Biochemist: Which surface does this minibinder cover on its target, an ABM domain-containing protein from Streptomyces?

The target is: MSIFVRVRFDVGDEQRAEFERLALDLCEQAEGVPGILTYRFFSSGSGRYALLEEYADTAAALAHNDSATELLDRLRHCTESIGVELYGPLGPELHEWVRERHHATSYAEFPETGGRT

The starting binder, 76 residues long, is: SIAAAFFFLLQFLLLTIGQDPERYRGMSREEEDADTERQFEELERLMRRHGVSPEALAAARRIFDKAMRLQRERRR

Modelled complex:
Amino acid sequence: MSIFVRVRFDVGDEQRAEFERLALDLCEQAEGVPGILTYRFFSSGSGRYALLEEYADTAAALAHNDSATELLDRLRHCTESIGVELYGPLGPELHEWVRERHHATSYAEFPETGGRT
Amino acid sequence: SIAAAFFFLLQFLLLTIGQDPERYRGMSREEEDADTERQFEELERLMRRHGVSPEALAAARRIFDKAMRLQRERRR
């Protein structure tokens, strides 16, 4: 069972060109990481963007976080707000950790997945 | 796996440093940074409890510390 992530960005008009350039740089970086299964940005056309992510394993997630830290910092500073949705079997402790954050929501798979975690 | 989930949460934390106005209402910048450090420390404890390797834990700490340095440099 994979974990999927959707990141939502609200970007002001003056920052959209830089946001899109940084997003493309992030996608290029992700192409070099084995185990990144999905890393794609989408645009509403109105300054709202989404990033969809899926990683095969911990090593892929770690490698991307490590290599992308500066680009992610720059991307954050081009955005007015960020929200994150996580989908999959996080378990109760991680769901609780997420629940404490106003910009994040986590979803367990339904019907309830007996014996899968 | 559940271990991979921790690195999604690390990315979330990195993307949202200083961007939760309801959480940080009334806090100084120093207080915000201390709260962010506590959030990472809680995540670090959970990673350890779920068997994330010492090497991966050290990498997570390095990544988090770099992100905090970048944030502080931008705030000056």

Structural biologist: It covers a largely hydrophobic stretch of strands and the helices on either side. Binder helix 1 lies against the strands, helix 2 meets the target helix carrying E93 and W97, and helix 3 follows the target from L62 to H77. All the structures and effects on binding here are computed, not measured. Each variant is compared with the parent, the best design up to that point.

Biochemist: What do Q11L, Y24R and Q39M do together?

Structural biologist: They are predicted to be deleterious, so the parent stays. Binder Q11 loses its hydrogen bond to target E53, and position 39 stays against target R101 but no longer hydrogen-bonds to it. Position 24 has no lasting target contact either way. The missing polar bonds may explain the result, though no replacement is isolated.

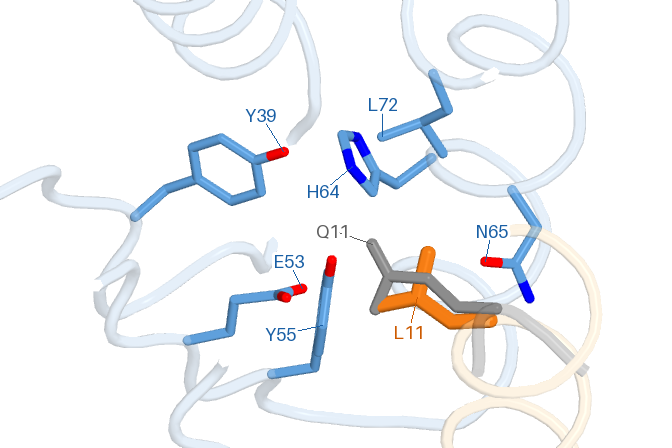
Q11L near target E53, N65 and L72, with the old side chain gray, the new one orange and target residues blue. Throughout, dashed lines are the polar contacts of just the one model drawn; the text follows the consensus of the predictions, so the two can differ.

Biochemist: And I63H, in helix 3?

Structural biologist: That variant is less likely to bind, by the model. Isoleucine rests against target N65 and D66, and histidine keeps those contacts while adding a hydrogen bond to D66. The contacts don't explain the decline; perhaps a polar ring is costlier to bury here.

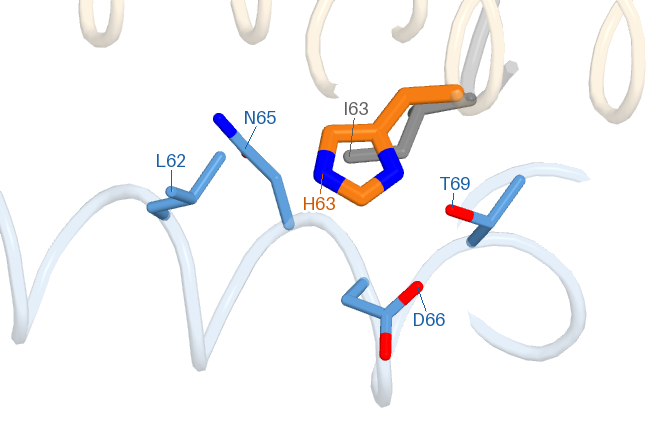
I63H beside target L62, N65, D66 and T69.

Biochemist: How about E42L, L43F and A67I?

Structural biologist: The combination is predicted to be strongly deleterious. Binder position 42 loses contact with target W97, while F43 touches that ring as leucine does. The larger I67 reaches target T69 and D73. Elsewhere, binder T16 and Q39 lose their packing with target I82 and R101, respectively, so the added bulk may disturb how the helices sit.

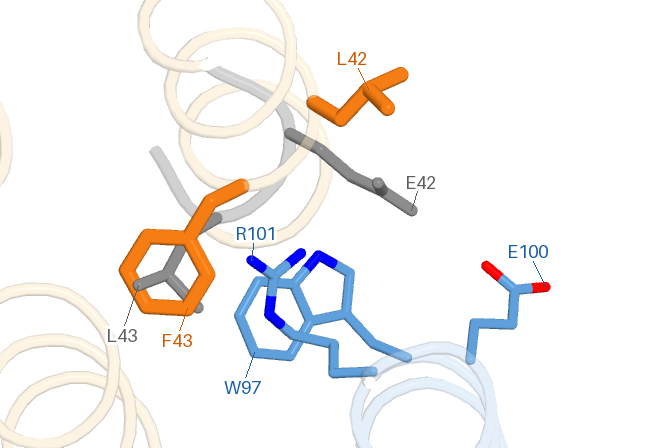
E42L and L43F with target W97, E100 and R101.

Biochemist: What happens with F8D, in helix 1?

Structural biologist: It is predicted to be neutral, and the parent keeps F8. The ring covers target I3, V5 and Y55, whereas aspartate retains only V5 and sits near the like charge of target E53. Chemically that looks costly. New contacts from binder A4 to target D57 and binder Q11 to target L72 might compensate.

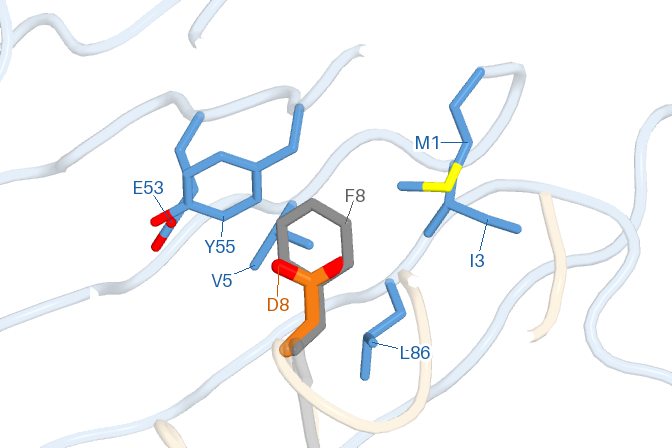
F8D among target I3, V5, E53 and Y55.

Biochemist: What does E42W do?

Structural biologist: By the model, it makes binding less likely. The binder's glutamate touches target W97 and lies near the acidic E100. Tryptophan removes that like-charge pairing and spreads over target E96, W97 and E100, but binder A4, T16 and Q19 lose their respective contacts with target T58, I82 and H103. A local gain seems to cost fit elsewhere.

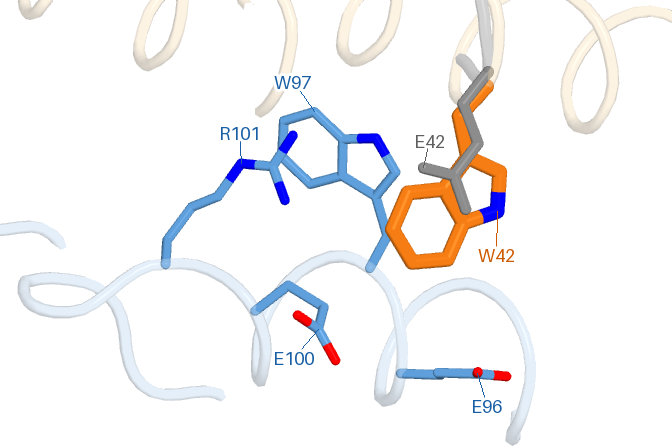
E42W alongside target E96, W97, E100 and R101.

Biochemist: And A4L?

Structural biologist: This replacement is predicted to be beneficial, and the variant becomes the parent. Alanine offers a backbone hydrogen bond to target T58; leucine instead settles against target Y55 and T58. Binder L13 and L46 also gain contacts with target W97 and L94, respectively. Burying more nonpolar surface is a plausible reason.

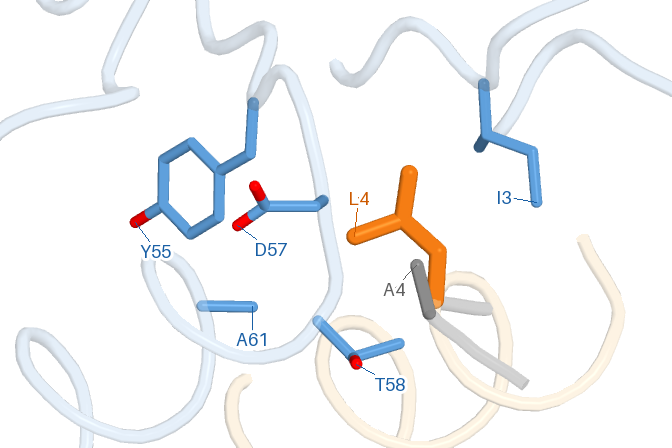
A4L near target I3, Y55 and T58.

Biochemist: With L4 carried forward, what about Q39K?

Structural biologist: The prediction is deleterious. Lysine forms a salt bridge with target E100 and stays against R101, but glutamine's hydrogen bond to R101 disappears, as does binder L13's contact with target W97. Methionine also loses that bond, which suggests the arginine is best served by a side chain that readily accepts hydrogen bonds.

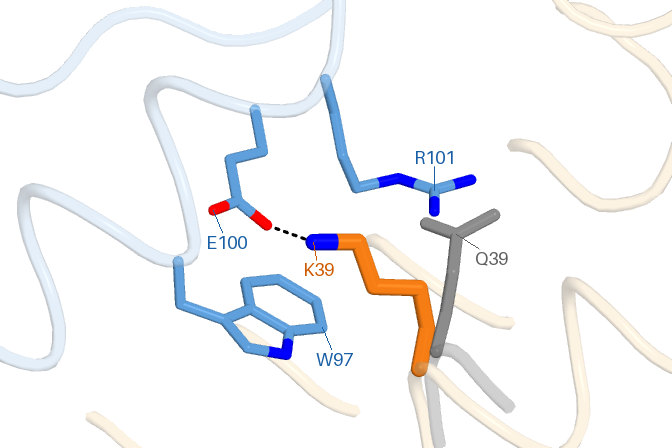
Q39K with target W97, E100 and R101.

Biochemist: How does Q19E fare, in the loop after helix 1?

Structural biologist: It is less likely to bind than the parent, by the model. Glutamine hydrogen-bonds to the backbone of target R76. Glutamate makes a salt bridge with that arginine instead, and binder I17 stops packing against it. An exposed charge pair may not repay those losses.

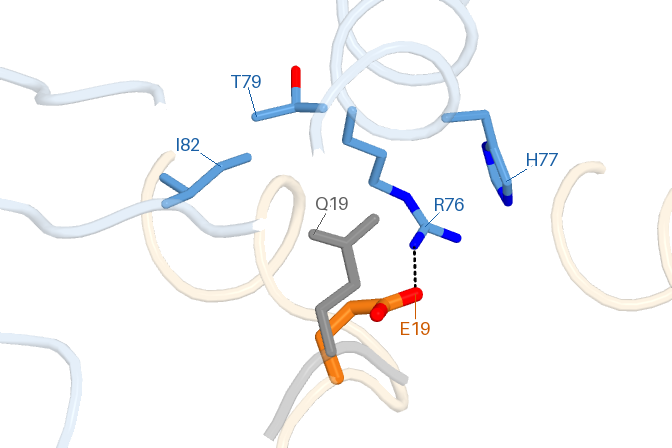
Q19E beside target R76, H77, T79 and I82.

Biochemist: What about L9I, L15M and K66M?

Structural biologist: Together they are predicted to be deleterious. Binder position 9 keeps target L94, W97 and V98 but loses L86. Position 15 trades target V7 for F9 and I82 while holding L72, and position 66 stays on target T69. Binder F7 also loses its backbone hydrogen bond to target N65. Leucine's shape may suit the strands better, but the effects can't be separated.

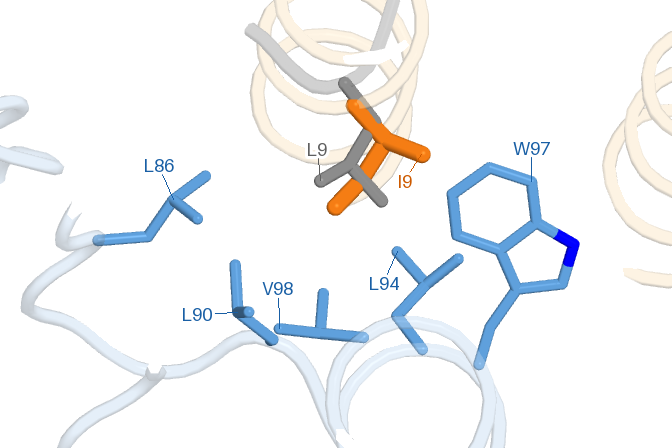
L9I among target L86, L94, W97 and V98.

Biochemist: And A3L, L4A and R76Q, all on the binder?

Structural biologist: That set is predicted to be neutral and isn't carried forward. Position 4 loses target Y55 but keeps T58, which position 3 now only grazes. The binder's own residue 76 stays clear of the interface. Undoing A4L thus has no evident cost here, so its benefit may depend on context; the contacts don't settle why.

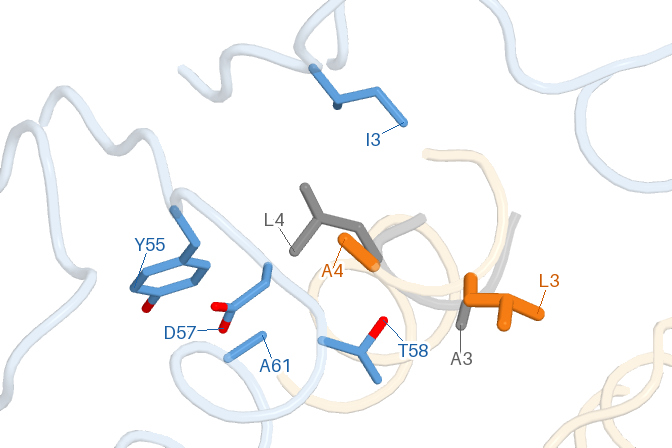
L4A and A3L near target I3, Y55 and T58.

Biochemist: What comes of L10F, L15E and I63R?

Structural biologist: Binding becomes far less likely, by the model. Binder L15 nestles against target V7 and L72, and glutamate loses both. Position 63 exchanges its packing with target N65 and D66 for a hydrogen bond to N65 and contact with T69. Position 10 has little target contact to lose. Placing a charge in a hydrophobic site is my main suspect, though it isn't isolated.

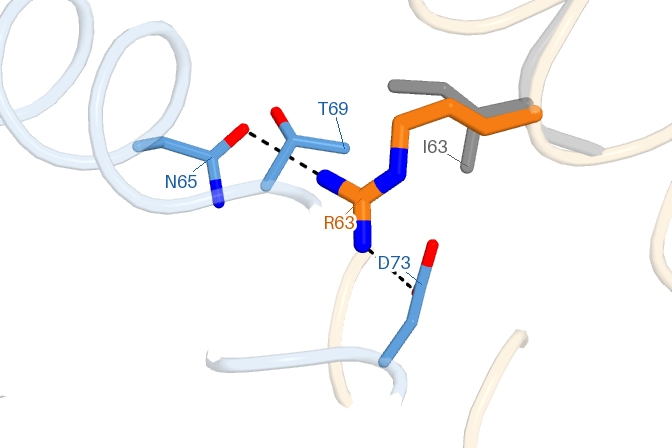
I63R with target N65, T69 and D73, the old binder superimposed on the new pose.

Biochemist: How do I2W, E42I and K66R compare with the parent?

Structural biologist: They are predicted to be deleterious. Binder position 2 keeps target L94, I42 gains target W97, and R66 adds a salt bridge to target E70. However, binder L46 loses target L94 and W97, and binder H50 packs less with target E93. A loosened helix 2 could outweigh the gains.

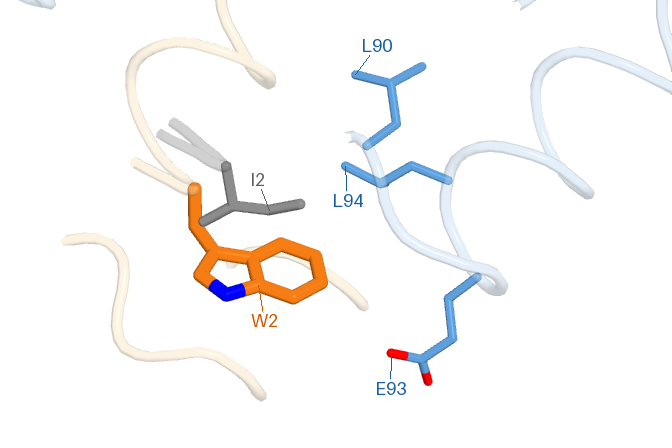
I2W beside target L90, E93 and L94.

Biochemist: What about A3M, Q19N and R62N?

Structural biologist: This variant is more likely to bind, by the model, and becomes the parent. Binder M3 touches target T58, as alanine does. N19 gives up the hydrogen bond to the backbone of target R76 and only brushes that region, while N62 loses the salt bridge to target D66. These contacts don't explain the improvement, and no single replacement can take the credit.

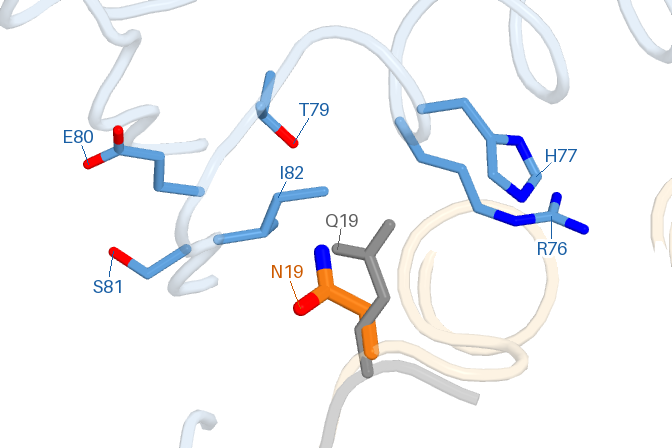
Q19N near target R76, T79, E80, S81 and I82.

Biochemist: On that parent, what do F7Y, L10E and Q11N do?

Structural biologist: They are predicted to be strongly deleterious, and the binder can't be placed reliably, so its new contacts are unknown. In the parent, F7 lies against target A61 and L62, L10 skims N65, and Q11 hydrogen-bonds to E53 and N65. An added hydroxyl, a new charge and a shorter amide could each unsettle helix 1.

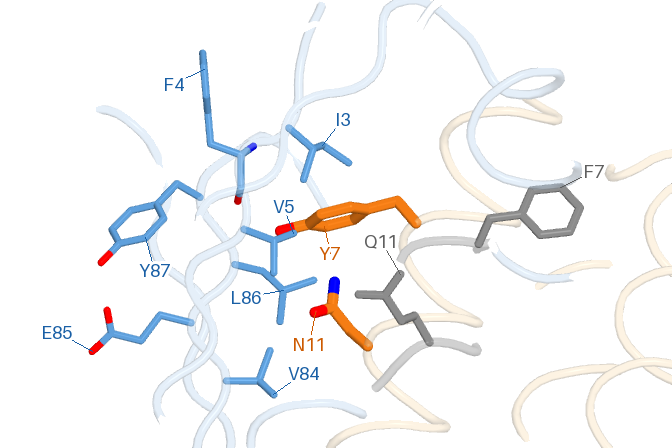
F7Y and Q11N, with the variant superimposed on the parent's pose and target residues including I3, V5, V84 and L86.

Biochemist: And L46E, in helix 2?

Structural biologist: By the model, it lowers the likelihood of binding. Leucine fits against target E93, L94 and W97. Glutamate loses W97 and brings a negative charge beside E93, whose hydrogen bond with binder H50 disappears. Repulsion and poorer hydrophobic packing probably both contribute.

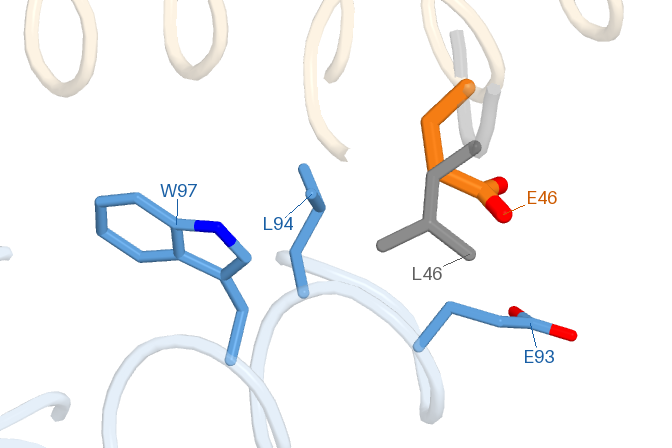
L46E with target E93, L94 and W97.

Biochemist: What happens with D20E, E22R and L43F?

Structural biologist: The variant is predicted to be strongly deleterious. Binder position 20 still touches target H103 but loses its hydrogen bond, and position 22 lets go of target H102 entirely. F43 keeps target W97, while helix 1 sheds contacts with target N65, L86 and L94. Both variants containing L43F fall sharply, hinting at crowding, although the loop replacements could matter as much.

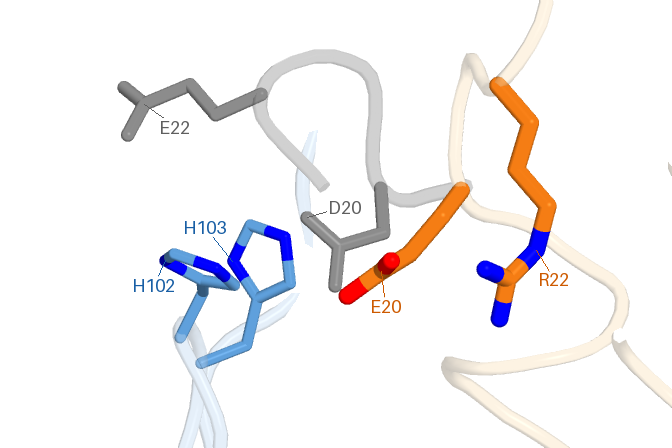
D20E and E22R beside target H102 and H103.

Biochemist: Which design comes out best overall?

Structural biologist: The one carrying A3M, A4L, Q19N and R62N. It has a confidently modelled interface and is predicted to be more likely to bind than the starting binder.

Its sequence is: SIMLAFFFLLQFLLLTIGNDPERYRGMSREEEDADTERQFEELERLMRRHGVSPEALAAARNIFDKAMRLQRERRR

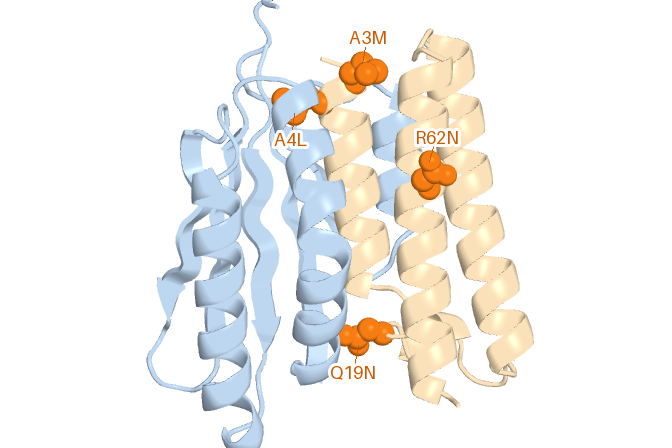
The final complex, with the target pale blue, the binder pale orange and side chains that differ from the start as orange spheres.

Biochemist: So what does this target want from a binder?

Structural biologist: The predictions favor a mostly hydrophobic helix 1: L4 against target I3 and T58, F7 against A61 and L62, and leucines at 9 and 15 reaching the strands. Binder F12 also spans target V84, W97 and H103, though no variant probes it. In helix 2, they favor leucine at 46, and probably at 43, around target W97.

Around that core, they favor retaining the binder's polar partners: Q11 for target E53 and N65, Q39 for target R101, and D20 and E22 for target H103 and H102. Among these, only Q39 is backed by a single replacement. Binder position 8 tolerates aspartate, and the salt bridge from position 62 appears dispensable.

On the binder, they argue against glutamate at 19 or 46 and probably at 15, against hydrophobic replacements for E42, and against histidine or perhaps arginine in place of I63. An extra salt bridge or a larger side chain often accompanies a poorer prediction when contacts elsewhere give way, so judge each replacement by the fit of the whole interface.